# Minibinder designs against a glycine cleavage system transcriptional repressor

The starting design is a 64-residue minibinder with three helices. Its target is a glycine cleavage system transcriptional repressor from Gammaproteobacteria.

Target sequence: MNQSLVITAIGADRPGIVNELTEVLLNSGLNVEDSRMSVLGGEFAVMLLVTGNEDAINSVKQQTDKLATSLNLSLLCKETSSHDENQEHSAFTINVEGMDNPGIVHKLARYLSQHSINIVNMHTESKHAPHTGTPIFSVNMQVNIPAEQNIEQIEADFSVLCDEMNMDAEFKPAT

Starting binder sequence: SIFIITPNQQSFFLLLLAGLKGRSEKEQDEIGAEMKEEYKKLFPNYSLEVYEEFFAFFKAVLRN

A model of the two together, with the target as the first chain:
Amino acid sequence: MNQSLVITAIGADRPGIVNELTEVLLNSGLNVEDSRMSVLGGEFAVMLLVTGNEDAINSVKQQTDKLATSLNLSLLCKETSSHDENQEHSAFTINVEGMDNPGIVHKLARYLSQHSINIVNMHTESKHAPHTGTPIFSVNMQVNIPAEQNIEQIEADFSVLCDEMNMDAEFKPAT
Amino acid sequence: SIFIITPNQQSFFLLLLAGLKGRSEKEQDEIGAEMKEEYKKLFPNYSLEVYEEFFAFFKAVLRN
């Protein structure tokens, strides 16, 4: 009987870290079904959905601390049930940049979740404007949007959100 | 215990992590409270324990 595990890994961004983690999981008898990742200014985060038999899943759960130490990562492992994802998707790129403020993240999270938009890959950067020292937040996302969604409405809602946040934005199909 | 953790929830947690990075502990707690209320609205049929566990994990990792 196959079981599912969500593995969240966070550590310093370094070459080959995802490959190292996935190789360990494959060698443990697990299949990587899905991944979502983020680069956060020098930190790396990945969330993996893996499947395998009960023995393989339990073995990885019991070795979490050992894997974390050997790979120099922080890990959170949560057993989950398989989820029936019976939806087609279209891929898009979303870019947002402007003056940083504490309201950006929850507004983006609300927008994405309300439209069932899933992050596949995300890069964020925090910097300061050279002359003023103004904090600047920049995010680039590769996302999947269910094919059933009204893309014109999603773009319109995104434009309204970015105007409210006073942020520069781009929303376009992925190539 | 077994939780349901969907791709939408995973995307929400990645944004939570991005929002917490570089903030003071006080700011992280304020952001966490706001994001907790959003989580409850967006995922009413899913475990709040999952949110609390991810939030605590992210704070611990970012503490340095």

No binder here was made or tested, and all structures and binding outcomes are predictions.

The binder's N-terminal loop runs along target K78 to T80. Helix 1 lies between the target's strands, around R36, M47 and I119, and the target helix bearing A109, which helix 2 also touches. Helix 3 covers target T8, I10 and S74 to L76. Each design is built on and compared with the current lead, initially this starting binder.

## 1. F12Y+L42D+F57W

The binder carrying F12Y+L42D+F57W underperforms the current lead in predicted binding. Y12 reaches target S113, D42 hydrogen-bonds to that serine, and W57 covers the same strand residues as the phenylalanine did. However, binder L15 loses target L108 and binder E53 loses target L76. The new contacts may not repay this lost packing.

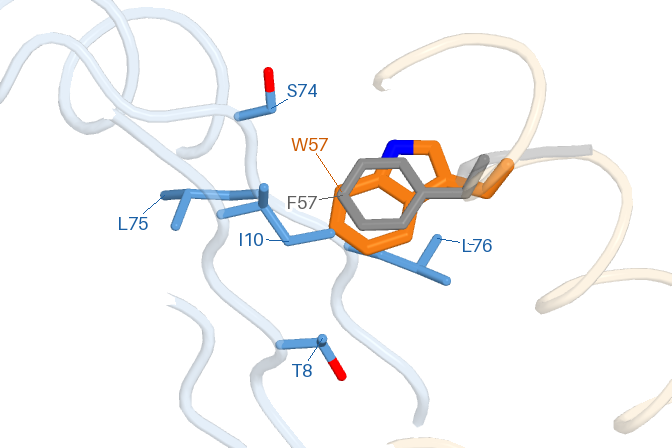
F57W beside target T8, I10 and S74 to L76, with the old side chain gray, the new one orange and target residues blue. The close-ups each come from a single predicted structure, whose polar contacts are dashed; only those that persist from model to model count as bonds in the text.

## 2. F3K+Q10H+E38R

With F3K+Q10H+E38R, the binder is predicted to bind far less tightly, and its placement becomes uncertain. In the lead, F3 lies against target K78, Q10 touches target R36 and M47, and E38 forms a salt bridge with target R110. K3 and R38 would each face another positive charge, so repulsion is a plausible cause.

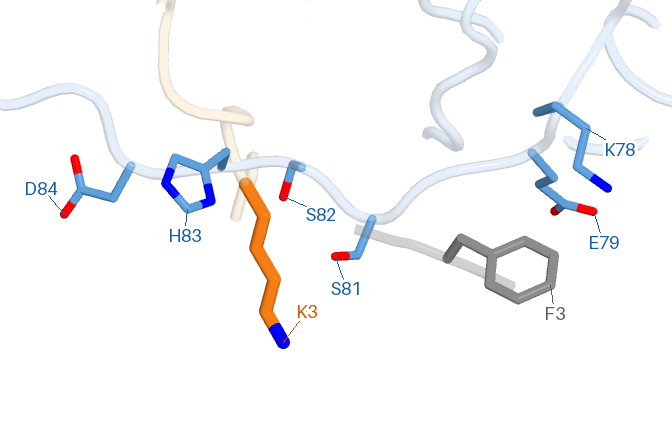
F3K, laid onto the earlier design's pose, near target K78, E79 and S81 to D84.

## 3. F12L+L14I+L15I

The binder bearing F12L+L14I+L15I falls far short of the current lead in the prediction, with no reliable binding mode. The original F12 touches target A109, L14 meets target R36 and M47, and L15 meets target L108, A109 and I119. Isoleucine branches next to the backbone, so it may fit these helical sites poorly despite being just as hydrophobic.

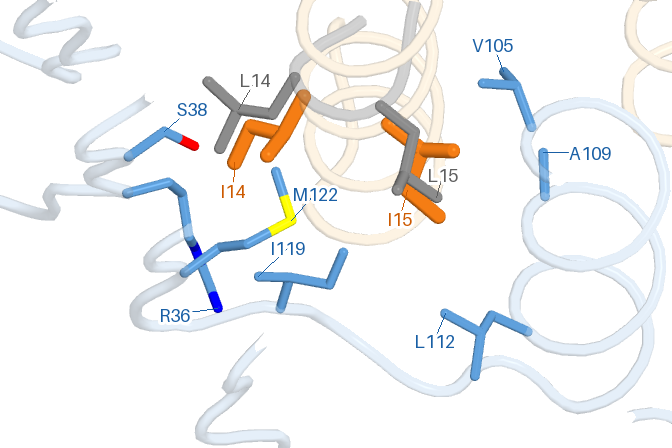
L15I and L14I among target R36, S38, V105, A109, L112, I119 and M122.

## 4. N8E+L16F+F58Q

Carrying N8E+L16F+F58Q, the binder greatly underperforms the current lead in predicted binding and cannot be placed with confidence. N8 had a backbone hydrogen bond to target N118, while L16 had no lasting target contact. F58Q puts a polar amide where a ring covered target I10, which could weaken helix 3's hold.

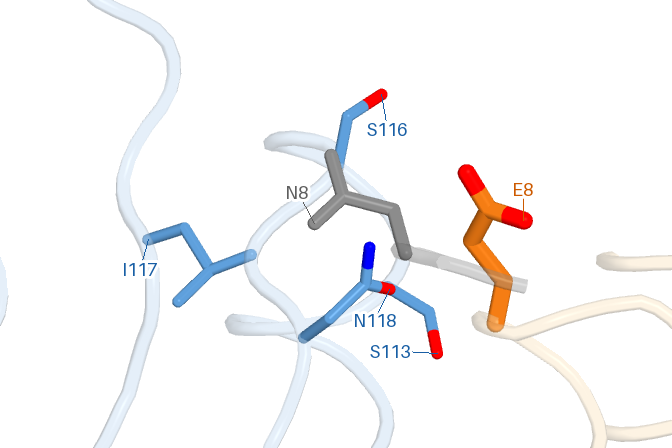
N8E near target S113, S116, I117 and N118.

## 5. F12L+L15I+F57Y

With F12L+L15I+F57Y, the binder is expected to bind less tightly. L12 still touches target A109, I15 adds target V105 and L112, and Y57 gains hydrogen bonds to the target backbone at T8, S74 and L75. These contacts do not explain the decline. Design 3 shares F12L and L15I but fares much worse, which casts suspicion on its L14I, although F57Y could be compensating here.

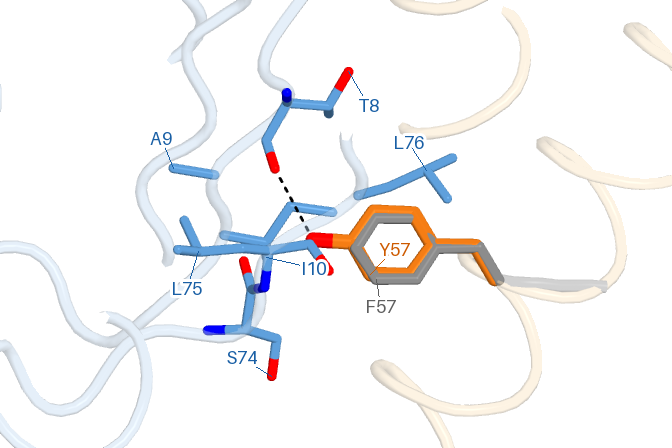
F57Y beside target T8 to I10 and S74 to L76.

## 6. S1H+S11F

The binder bearing S1H+S11F ranks far below the current lead in predicted binding, and its pose is unresolved. S1 only grazes target E79, whereas S11 sits against target I119 and hydrogen-bonds to its backbone. Phenylalanine cannot make that side-chain bond and is probably too bulky for the space.

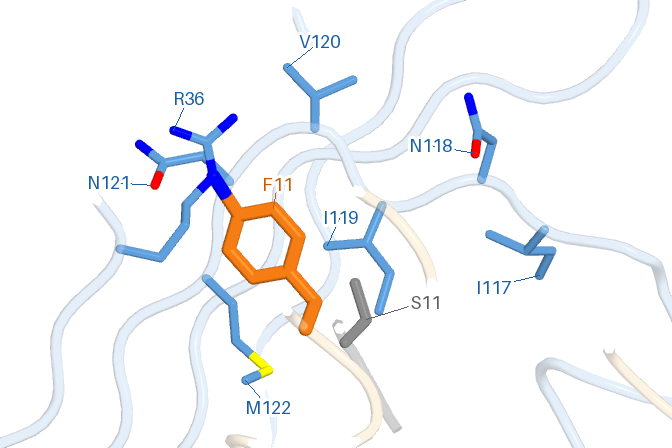
S11F near target R36 and I117 to M122.

## 7. L14V+F57M

This binder, carrying L14V+F57M, greatly underperforms the current lead in modelled binding and finds no dependable pose. Valine has less reach than L14 toward target R36 and M47. Methionine trades the flat ring over target T8, I10 and L76 for a flexible chain. Both patches may lose packing at once.

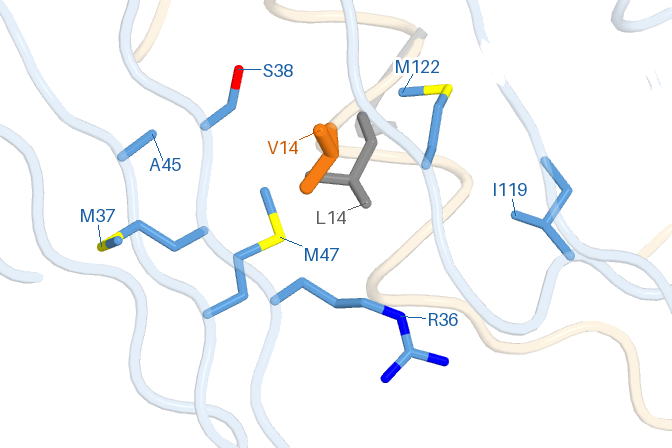
L14V among target R36, M37, S38, A45, M47, I119 and M122.

## 8. F12L+K21R+R23G

With F12L+K21R+R23G, predicted binding is far weaker and the placement is uncertain. R21 keeps the charge of the lysine beside target L40 and E43, but glycine cannot form R23's salt bridge with target D100 and may loosen the loop. Design 5 retains a pose with F12L, so the loop replacements are the likelier cause.

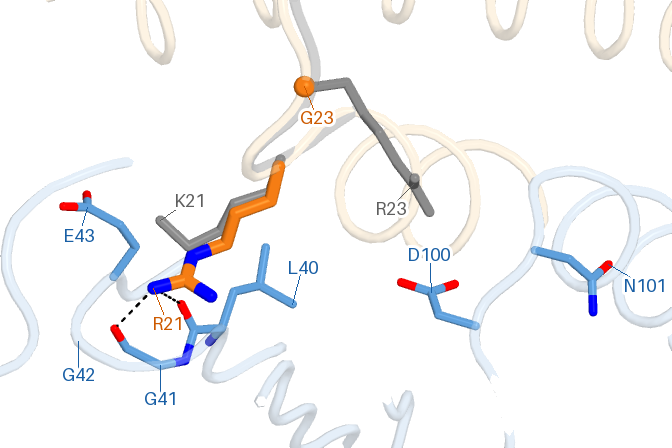
K21R and R23G near target L40 to E43, D100 and N101.

## 9. L14E+L15I+E34D

The binder bearing L14E+L15I+E34D trails the current lead badly in the prediction and has no settled pose. Binder E34 only skims target P102 and H106, and I15 can be accommodated in design 5. Suspicion falls on E14, whose charge may be costly to bury beside target M47, even with target R36 nearby.

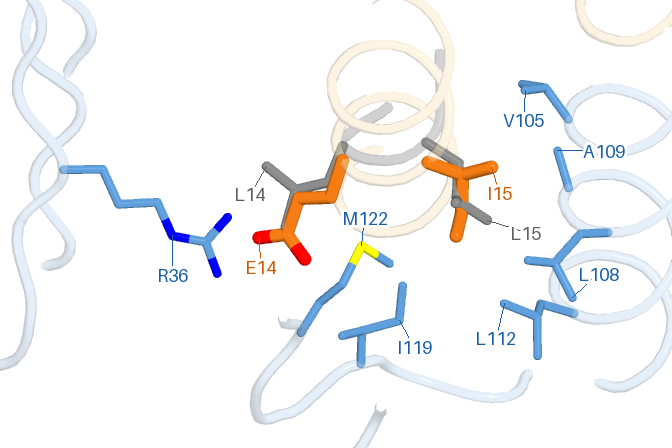
L15I and L14E among target R36, V105, L108, A109, L112, I119 and M122.

## 10. P7Q+R23K+F57Y

Carrying P7Q+R23K+F57Y, the binder greatly underperforms the current lead in predicted binding. Q7 adds hydrogen bonds to target D34 and N118, and Y57 again bonds to the target backbone. But K23 loses the salt bridge with target D100, and binder E53 leaves target L76. Losing that bridge, or proline's rigidity at the start of helix 1, may outweigh the gains.

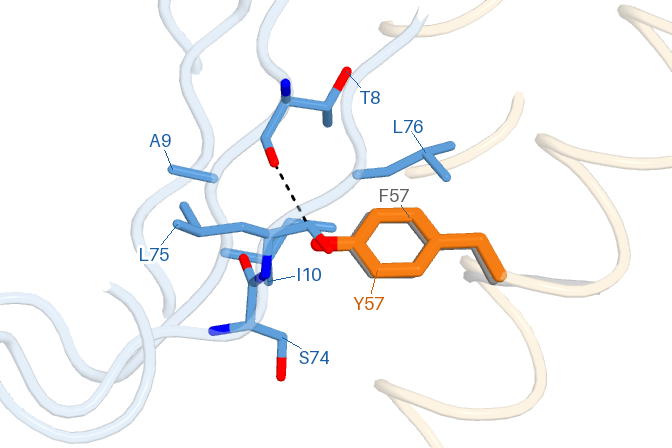
F57Y alongside target T8 to I10 and S74 to L76.

## 11. L14D+F43L+Y46G

With L14D+F43L+Y46G, the binder is predicted to bind far less tightly, with no trustworthy placement. Aspartate brings a short, charged side chain to the site by target M47. Binder F43 only brushes target S113 and binder Y46 makes no consistent contact, but removing their rings could disturb the binder's own fold.

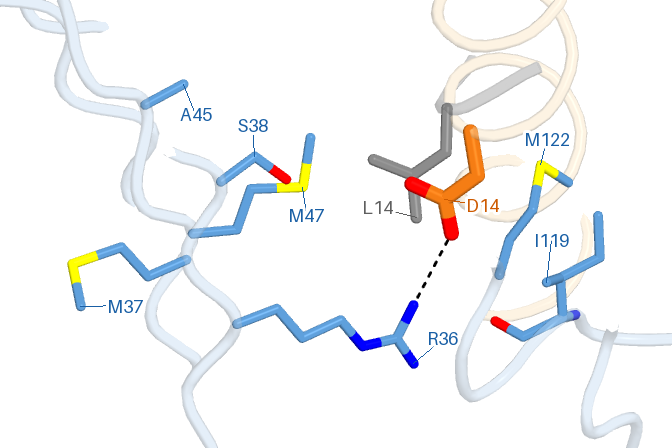
L14D among target R36, M37, S38, A45, M47, I119 and M122.

## 12. F3N+N8Q

The binder bearing F3N+N8Q outperforms the current lead in predicted binding and takes its place. The longer Q8 keeps the backbone hydrogen bond to target N118 and adds bonds to that residue and to the backbone of target S116 and I117. N3 gives up F3's contact with target K78 and its backbone bonds to target E79 and T80. Q8 therefore looks like the source of the gain, though it is not tried alone.

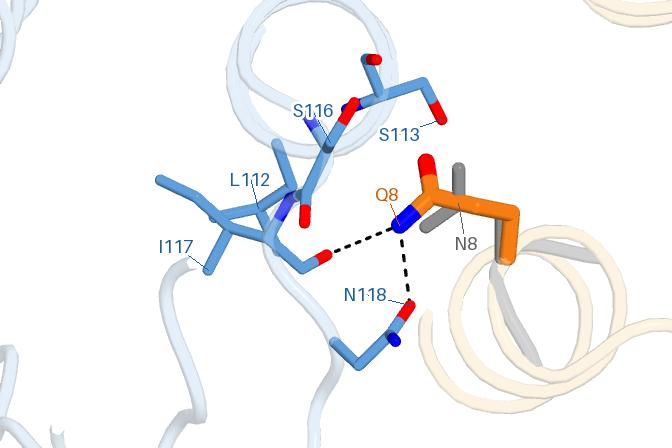
N8Q near target L112, S113 and S116 to N118.

## 13. S11N+R23K

This binder, carrying S11N+R23K, greatly underperforms the current lead in modelled binding. N11 adds hydrogen bonds to target R36, N118 and the I117 backbone, but binder Q8 loses backbone bonds involving target S116 and N118, suggesting crowding. K23 again fails to keep the salt bridge with target D100, perhaps because it lacks arginine's reach and broad charged tip.

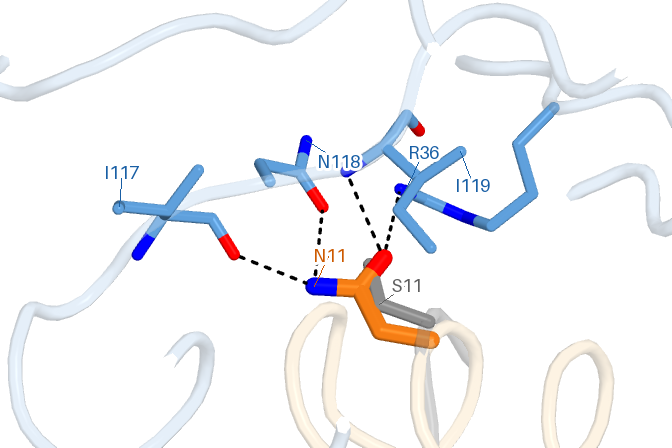
S11N beside target R36 and I117 to I119.

## 14. N3L+P7Y+E53Y

With N3L+P7Y+E53Y, the binder is expected to bind far less tightly. L3 restores the backbone bonds to target E79 and T80, and Y7 hydrogen-bonds to target D34. Y53, however, gives up the salt bridge with target K78 and contact with target L76, while binder Q10 loses a hydrogen bond to target R36. These losses, or replacing the proline again, could explain the drop.

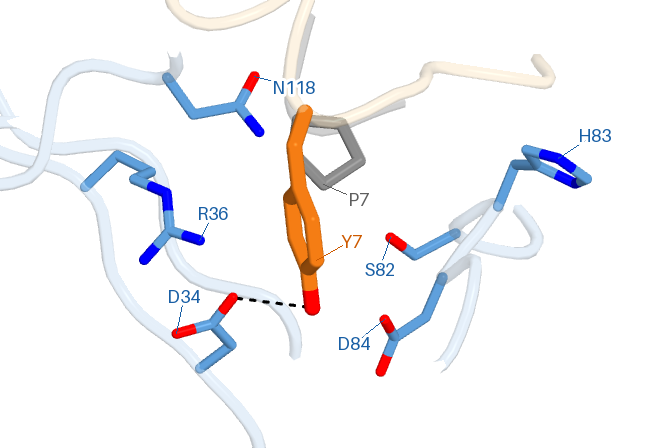
P7Y near target D34, R36, S82 to D84 and N118.

## 15. L14W+A56P+V61N

The binder bearing L14W+A56P+V61N is predicted to outperform the current lead and succeeds it. W14 keeps target R36 and M47 and extends to target M37, S38, A45, V46, I119 and M122. This suggests a roomy, largely hydrophobic pocket that leucine only partly fills, consistent with the poor designs carrying isoleucine, valine or an acid here. N61 adds a hydrogen bond to target S74 and may share the credit. Position 56 stays clear of the target.

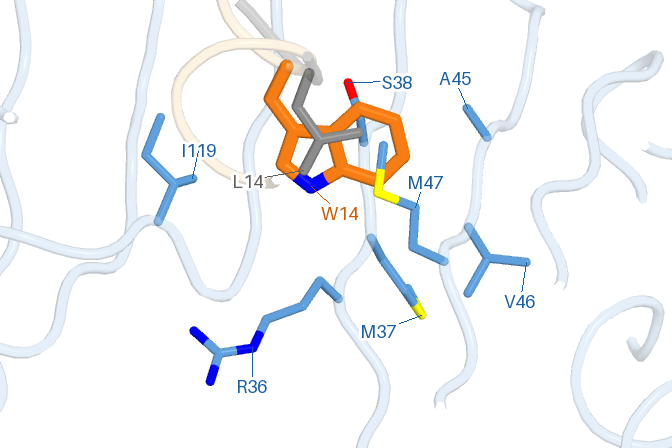
L14W among target R36 to S38, A45 to M47 and I119.

## 16. Q8E+K40E+F54Y

Carrying Q8E+K40E+F54Y, the binder outperforms the current lead in predicted binding and becomes the new lead. Y54 keeps the ring's packing on target T8, M47 and L76, reaches target K78 and hydrogen-bonds to T8. That bond is a plausible source of the gain, since binder position 40 has no stable target contact and E8 loses the glutamine's bonds to target I117 and N118. Those bonds seem dispensable here, and E8 alone is unlikely to explain design 4.

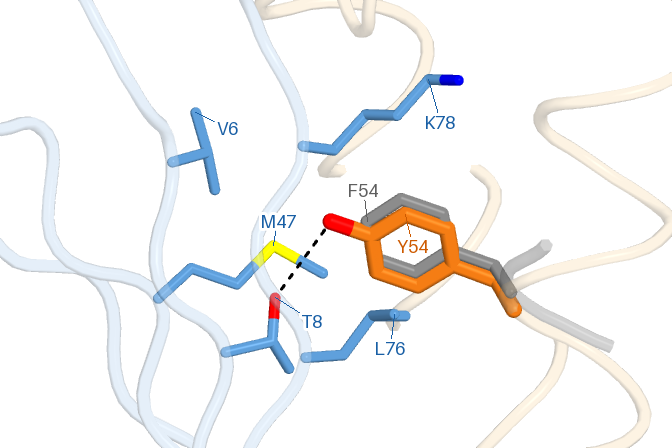
F54Y beside target V6, T8, M47, L76 and K78.

## 17. A18F+Y54L

With A18F+Y54L, the binder is predicted to bind far less tightly. F18 keeps target T124 and reaches target L40, V105 and V139, but loses M122. L54 gives up the hydrogen bond to target T8 and contact with target K78, and the binder's N-terminal loop also loses contacts. The missing tyrosine, crowding by F18, or both may be responsible.

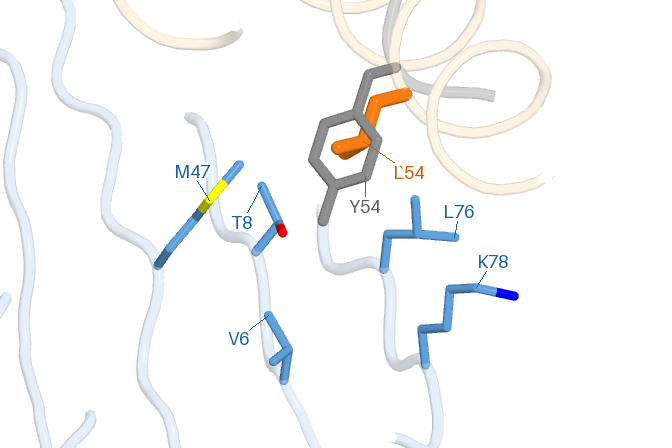
Y54L beside target V6, T8, M47, L76 and K78.

## The final design

Design 16 is the best overall, with a confidently modelled interface and far better predicted binding than the start. It carries F3N+N8E+L14W+K40E+F54Y+A56P+V61N.

Final binder sequence: SINIITPEQQSFFWLLLAGLKGRSEKEQDEIGAEMKEEYEKLFPNYSLEVYEEYFPFFKANLRN

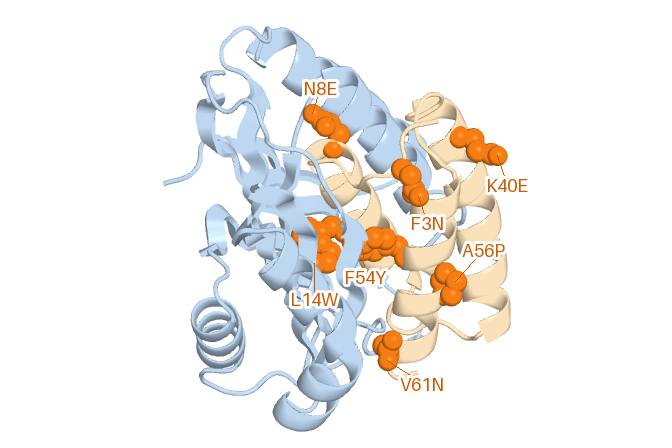
The final complex, with the target pale blue, the binder pale orange and side chains that differ from the start as orange spheres.

## What this target wants from a binder

Every design changes several residues, so preferences at single positions are inferences. On helix 1, the predictions favor tryptophan at position 14, filling the pocket around target M47, I119 and M122. They also favor keeping L15 against the target helix, a small S11 bonded to the target I119 backbone, and P7 and A18.

On helix 3, they favor aromatic rings over the target's strands: Y54 bonded to target T8, with F57 and F58 covering target I10. Beside these, N61 offers an amide to target S74. At the edges, the best design keeps salt bridges from binder R23, E38 and E53 to target D100, R110 and K78, respectively.

The predictions argue against smaller, beta-branched or acidic residues at binder position 14, bulk at 11, lysine or glycine at 23, and positive charges facing target K78 or R110. Extra hydrogen bonds alone are a poor guide, as several designs gain them and still fall in predicted binding.